Engineer: The target is a putative HNH endonuclease from Skunavirus: MKYIKFRERYIVSDAGLIWAIKKDGLKLKKQHISPKGYKKTNIDKVPLFVHRIVMEAFKGKSDLTVDHIDGNKLNNSLDNLEYVTIQENIKRAWNNGANGKRRVFKVAFLYNGLFYENKEDIKESYNEKEVKKIKYKEI

The starting binder is a nanobody: QLQLVESGGGLVQAGGSMRLSCAASGSISDYFMGWHRQAPGKQRELVAAIIADVSVYGDSVKGRFTISRDNTKNTVYLQMNSLKVEDTAVYYCARADSWEGVTFAYWGQGTQVTVSS

Computed backbone of the complex, before any changes:
Amino acid sequence: MKYIKFRERYIVSDAGLIWAIKKDGLKLKKQHISPKGYKKTNIDKVPLFVHRIVMEAFKGKSDLTVDHIDGNKLNNSLDNLEYVTIQENIKRAWNNGANGKRRVFKVAFLYNGLFYENKEDIKESYNEKEVKKIKYKEI
Amino acid sequence: QLQLVESGGGLVQAGGSMRLSCAASGSISDYFMGWHRQAPGKQRELVAAIIADVSVYGDSVKGRFTISRDNTKNTVYLQMNSLKVEDTAVYYCARADSWEGVTFAYWGQGTQVTVSS
């Protein structure tokens, strides 16, 4: 197991465990599950996603989306995490058959091989008949 | 059972330096190792902890103390510089009971450090 110091007062492991330095010892941070199924914990009184903490600690900050490679949102091991573009995230969800199960699906638009969150994001002149509306499940 | 034996304590003048050693009877390489201290009438407090090559320090000793380890000797060190009278305490070496544990389960007998003004 590999470890890295995170923001002066924390240690993060590549298994997704987080310790806080306390006056009397080290404390393993409790992790709670958000409504969307992601693990969170407080860092300096701010709730953060554990997958973001792990990726920031080992790979640095990024505005990219963090994907769980095995699809298990509870598995925040570093080897199960990667930064992906929004294009790749939507593409993977669509290719994995994120079909018609009720609720928590997002909508995107496929045009000219690219995915858009809104039609207005298609910056080129476009043929509306060729825009495909898709449903995908958020990662 | 794992045994931890501290050494290197004693009397030192304020502003001086001292190095503590903790010899383990077994492997320490995959465990949190820590130095704690207890001054008379006070609760035991964490001084420093180390896992692999990552070290962390209590606020009162940050910048003055350095924890290190030699896994081939199963030994942990505490280098104490710029010592203050407030650093007077019994210093304990400890090992966690597992790689994910925050509970220090194995403790040495302690070594006295006395800082005189």
């Amino acid at each position: 197991m590999k470890y890295i110091k995170f923001r002066e007062r924390y240690i993060v492991s590549d298994a997704g465990l987080i310790w806080a330095i306390k006056k009397d010892g080290l404390k393993l941070k409790k992790q709670h599950i958000s409504p969307k199924g992601y693990k969170k914990t407080n860092i300096d009184k701010v709730p953060l996603f554990v997958h973001r903490i792990v990726m920031e600690a080992f790979k640095g900050k990024s505005d990219l989306t963090v994907d769980h490679i095995d699809g298990n949102k509870l598995n925040n091991s570093l080897d199960n995490l990667e930064y992906v573009t929004i294009q790749e995230n939507i593409k993977r969800a669509w290719n994995n058959g994120a079909n018609g199960k009720r609720r928590v699906f997002k909508v995107a638009f496929l045009y000219n091989g690219l995915f858009y969150e809104n039609k207005e994001d298609i910056k080129e002149s476009y043929n509306e008949k060729e825009v495909k509306k898709i449903k995908y499940k958020e990662i | 059972q794992l045994q931890l034996v501290e050494s290197g304590g004693g009397l030192v003048q304020a502003g001086g330096s001292m190095r503590l050693s903790c010899a383990a009877s077994g492997s320490i390489s995959d465990y949190f190792m820590g130095w704690h201290r207890q001054a008379p009438g006070k609760q035991r407090e964490l001084v420093a902890a180390i896992i692999a090559d990552v070290s962390v320090y209590g606020d009162s000793v940050k910048g003055r103390f350095t924890i290190s380890r030699d896994n081939t000797k199963n030994t942990v060190y505490l280098q104490m510089n710029s010592l203050k009278v407030e650093d007077t305490a019994v210093y304990y070496c400890a090992r966690a009971d597992s790689w994910e544990g925050v509970t220090f389960a194995y403790w040495g007998q302690g070594t006295q450090v006395t800082v005189s003004s």

Where do they meet?

Analyst: The site includes target strand residues Tyr3, Ile11, Leu17, Trp19, Ile21, Leu26 and Leu28, plus Met1 and the loop from Lys22 to Gly25. All three binder CDRs and part of the framework touch it. Numbering is sequential along each chain. The structures are computed rather than measured, as is every verdict on whether a swap strengthens, weakens or maintains binding.

Engineer: What does I51L in CDR2 do?

Analyst: It is expected to hurt badly. Binder Ile51 rests against target Tyr3, while the leucine variant cannot be placed reliably. Leucine is similarly hydrophobic but branches farther from the backbone, so shape may matter. The start remains the incumbent.

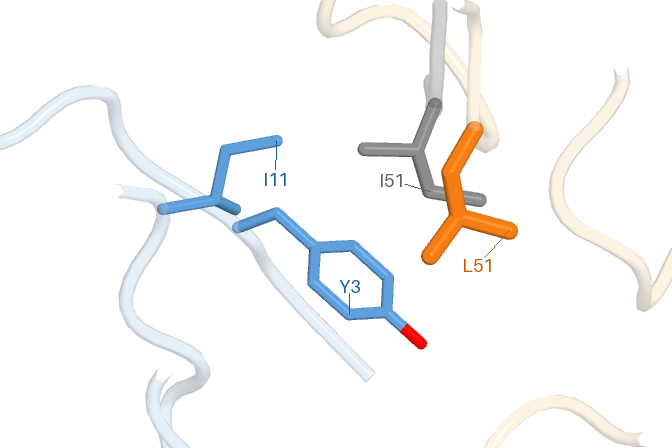
I51L beside target Tyr3 and Ile11, with the old side chain gray, the new one orange and target residues blue. Dashes in these pictures mark polar contacts in a single prediction; the text counts only contacts that most of the models share.

Engineer: And G101Y with V102Q, in CDR3?

Analyst: The calculation favors the pair, and both carry forward. Binder Gly101 has no steady contact, whereas Tyr101 lies against target Leu17 and Leu28, suitable partners for a ring. Binder Gln102 gives up valine's contacts with target Trp19 and Leu26 through Leu28. Elsewhere, binder Phe104 gains target Leu26, while CDR2 loses some contacts. Neither swap can be credited alone.

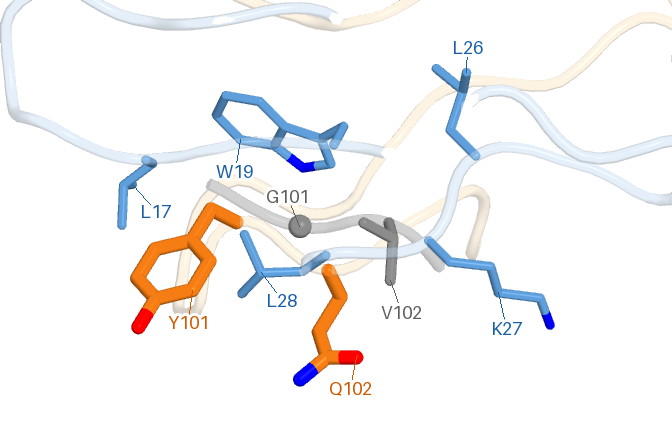
G101Y and V102Q with target Leu17, Trp19, Leu26, Lys27 and Leu28.

Engineer: How about I51F with T103Q?

Analyst: That step is strongly disfavored. In the incumbent, Ile51 meets target Tyr3 and CDR3's Thr103 only grazes target Leu26. The variant has no dependable placement, so the blame cannot be divided.

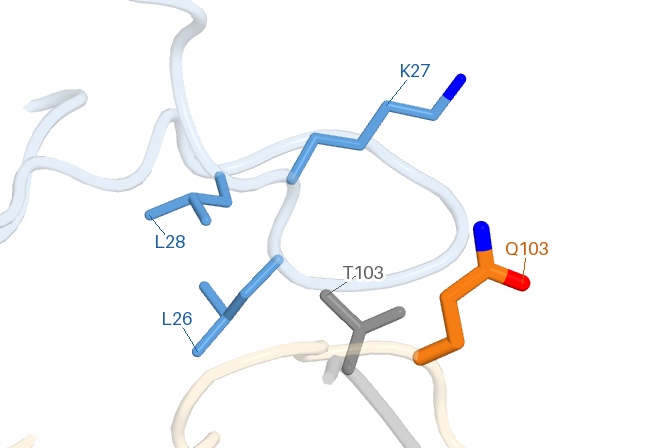
T103Q near target Leu26, Lys27 and Leu28.

Engineer: What about V54W in CDR2?

Analyst: It is expected to hurt greatly. Binder Val54 sits against target Tyr3, and with tryptophan no convincing complex emerges. The double ring may be too bulky there.

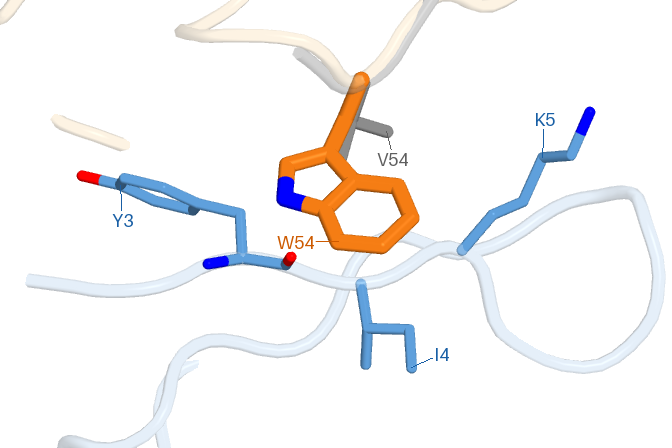
V54W laid onto the earlier design's pose, with target Tyr3, Ile4 and Lys5.

Engineer: And I51L on this incumbent?

Analyst: The calculation heavily disfavors it. Binder Leu51 keeps isoleucine's contact with target Tyr3, and binder Val54 adds target Ile4, so the contacts do not explain the drop.

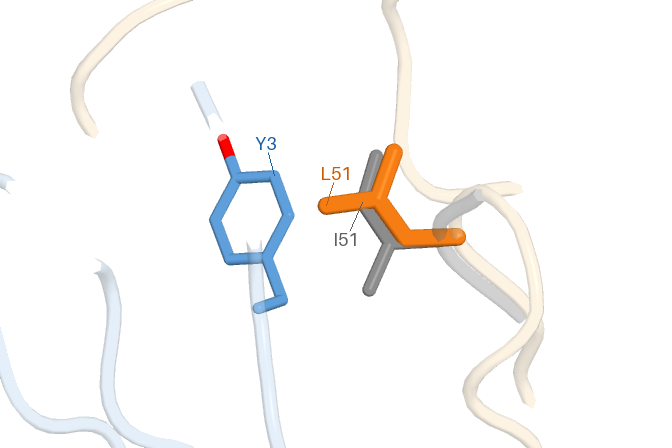
I51L beside target Tyr3.

Engineer: What comes of I51T with V56I, both in CDR2?

Analyst: They are probably disfavored, and the incumbent stays. Binder position 51 still touches target Tyr3, and position 56 still touches target Ile11 and Ile21. Binder Asp53 gains a hydrogen bond to the backbone of target Tyr3, but binder Lys62 approaches target Lys5. Repulsion between those positive charges might offset the gain.

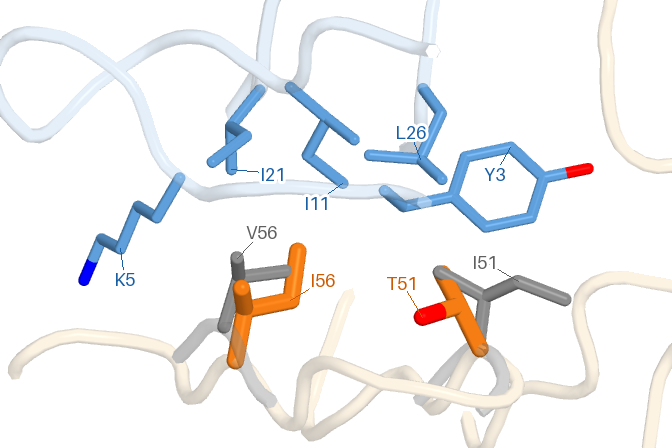
I51T and V56I with target Tyr3, Lys5, Ile11, Ile21 and Leu26.

Engineer: What does A52G do?

Analyst: It is expected to help, and joins the incumbent. Neither alanine nor glycine at this CDR2 position touches the target steadily, but binder Val54 gains target Ile4. Glycine permits more backbone conformations, which may let the loop settle differently.

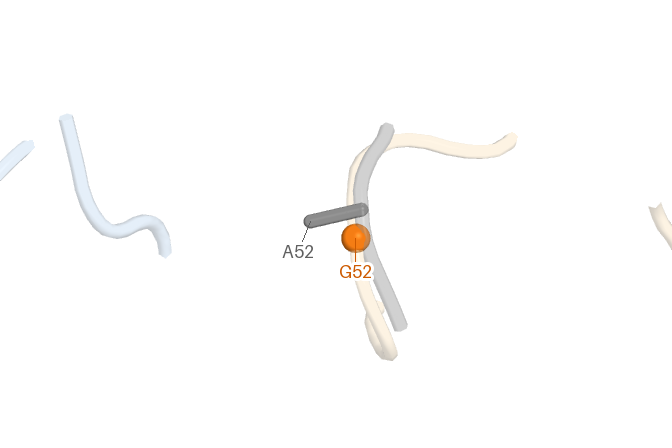
A52G, with no target residue close enough to be drawn.

Engineer: And F32I in CDR1 with V54Y?

Analyst: Together they are expected to hurt severely. Binder Phe32 nestles among target Tyr3, Ile11, Trp19 and Leu26, while binder Val54 meets target Tyr3 and Ile4. The variant cannot be positioned with confidence. Losing one ring, adding the other, or both could be responsible.

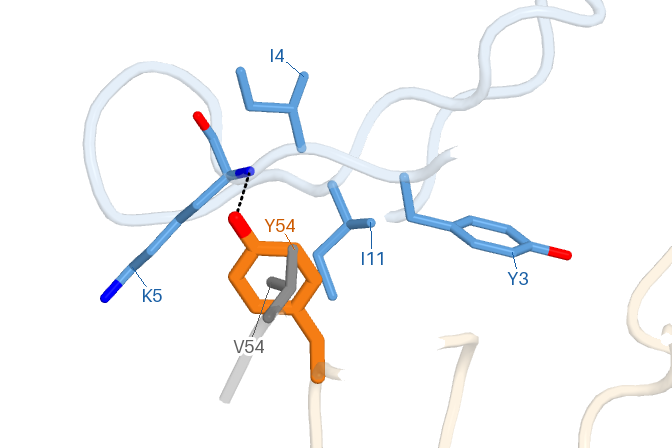
V54Y with target Tyr3, Ile4, Lys5 and Ile11.

Engineer: How does I51Y fare?

Analyst: It is sharply disfavored. Binder Ile51 contacts target Tyr3, but tyrosine leaves no trustworthy arrangement. Along with the step containing I51F, this suggests that aromatic rings fit poorly here.

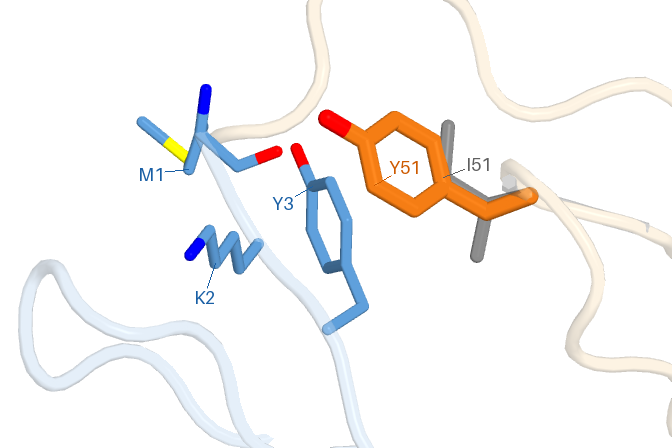
I51Y laid onto the earlier design's pose, with target Met1, Lys2 and Tyr3.

Engineer: And I51L on the present incumbent?

Analyst: The calculation favors it, and it carries forward. Binder Leu51 reaches target Ile11 as well as Tyr3, and the pose shifts. Binder Asp30 gains a hydrogen bond to target Tyr3, and binder Val54 reaches target Lys5. Binder Phe32 trades target Tyr3, Ile11 and Trp19 for Gly25. Only A52G separates this from the previous I51L variant, so the neighboring glycine plausibly lets leucine fit.

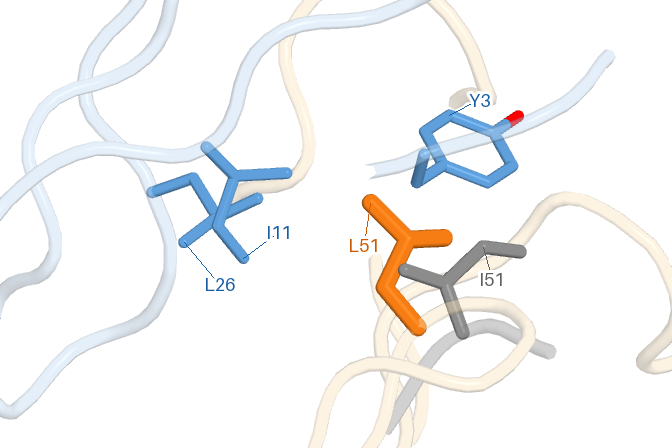
I51L with target Tyr3, Ile11 and Leu26.

Engineer: What about L51V with V54W?

Analyst: This step is expected to hurt considerably. Binder Leu51 and Val54 together cover target Tyr3, Ile4, Lys5 and Ile11, and the variant finds no reliable seat. That echoes V54W alone, although shortening residue 51 may contribute.

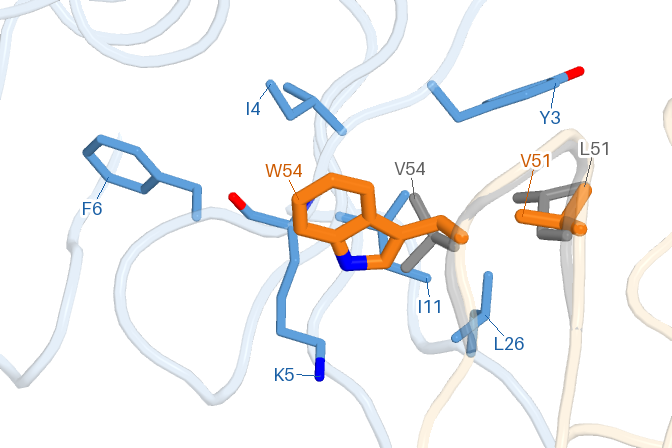
L51V and V54W laid onto the earlier design's pose, with target Tyr3, Ile4, Lys5 and Ile11.

Engineer: And L51I with G52D?

Analyst: The pair is disfavored. Binder Ile51 keeps target Tyr3 but loses Ile11. Binder Asp52 brushes target Met1 and Tyr3, where glycine brushes only Tyr3. The pose shifts, returning binder Phe32 to its earlier partners and breaking binder Asp30's bond to target Tyr3. Undoing the leucine probably costs something, while aspartate's share is unclear.

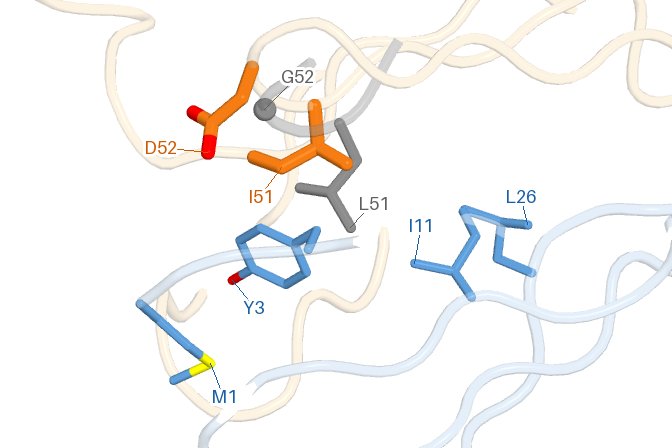
L51I and G52D with target Met1, Tyr3, Ile11 and Leu26.

Engineer: What does E100M in CDR3 do?

Analyst: It is expected to hurt a great deal. Binder Glu100 hydrogen-bonds through its backbone to target Trp19, whereas methionine only skims target Leu17 and Trp19. The binder shifts, also losing hydrogen bonds to target Tyr3 and Lys5. Glutamate may act indirectly, by supporting the loop's shape.

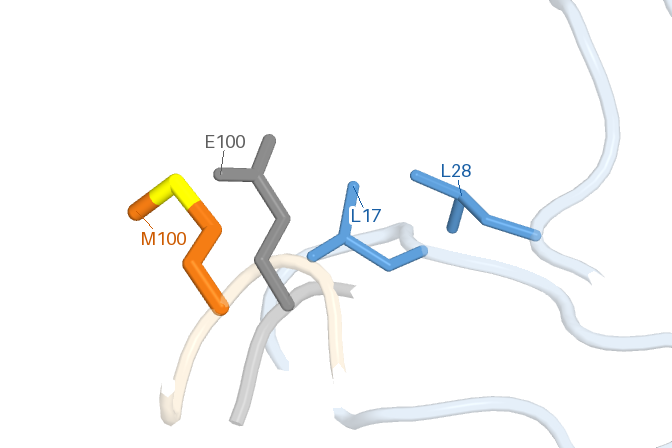
E100M near target Leu17 and Leu28.

Engineer: How about F32N?

Analyst: The calculation strongly disfavors it. Binder Phe32 lies against target Gly25 and Leu26, while the smaller, polar asparagine holds no steady contact. Backbone hydrogen bonds also vanish between binder Gln102 and target Leu26, and between binder Phe104 and target Asp24. The ring may therefore help position CDR3.

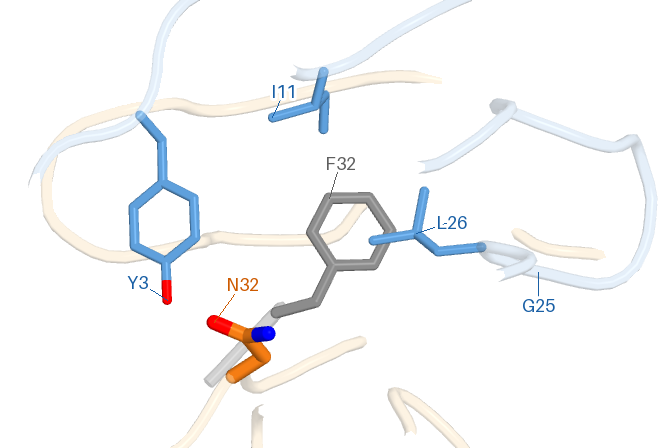
F32N with target Tyr3, Ile11, Gly25 and Leu26.

Engineer: And Q102I?

Analyst: It is expected to hurt badly. In the incumbent, Gln102 leans on target Trp19 and Leu26 and pairs with the latter's backbone. With isoleucine, the binder's placement is uncertain. Branching near the backbone might hinder that pairing, although the similarly branched valine does contact this patch in the starting design.

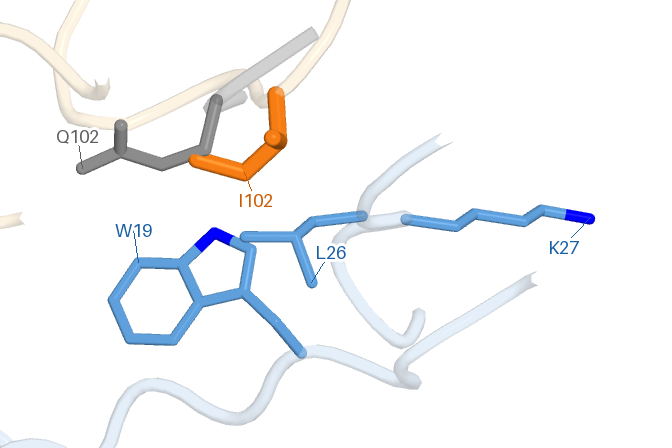
Q102I with target Trp19, Leu26 and Lys27.

Engineer: Which design ranks highest?

Analyst: The one carrying I51L, A52G, G101Y and V102Q. It is strongly favored over the start, with moderate confidence in its predicted interface: QLQLVESGGGLVQAGGSMRLSCAASGSISDYFMGWHRQAPGKQRELVAAILGDVSVYGDSVKGRFTISRDNTKNTVYLQMNSLKVEDTAVYYCARADSWEYQTFAYWGQGTQVTVSS

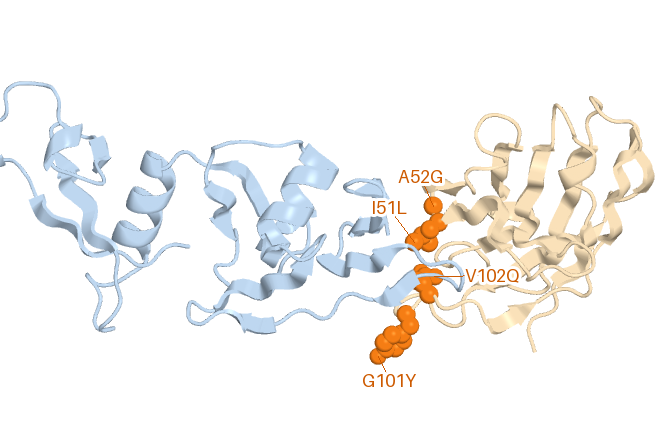
The whole final complex, with the target pale blue, the binder pale orange and side chains that differ from the start as orange spheres.

Engineer: So what does this target want from a binder?

Analyst: The predictions favor aliphatic CDR2 side chains on the target's hydrophobic strands: binder Leu51 and Val54 against target Tyr3 and Ile11, and binder Val56 against target Ile21. Leucine is favored only with Gly52 beside it. In CDR1, they favor Phe32's ring against target Gly25 and Leu26, with binder Asp30 hydrogen-bonding to target Met1 and Tyr3.

In CDR3, the favored arrangement has Glu100 at target Trp19, aromatic Tyr101 on target Leu28, and Gln102 and Phe104 pairing with the backbones of target Leu26 and Asp24.

The predictions argue against aromatic bulk at binder positions 51 and 54, asparagine at 32, methionine at 100 and isoleucine at 102. Even on this hydrophobic site, they appear to reward fit and backbone pairing more than added hydrophobicity.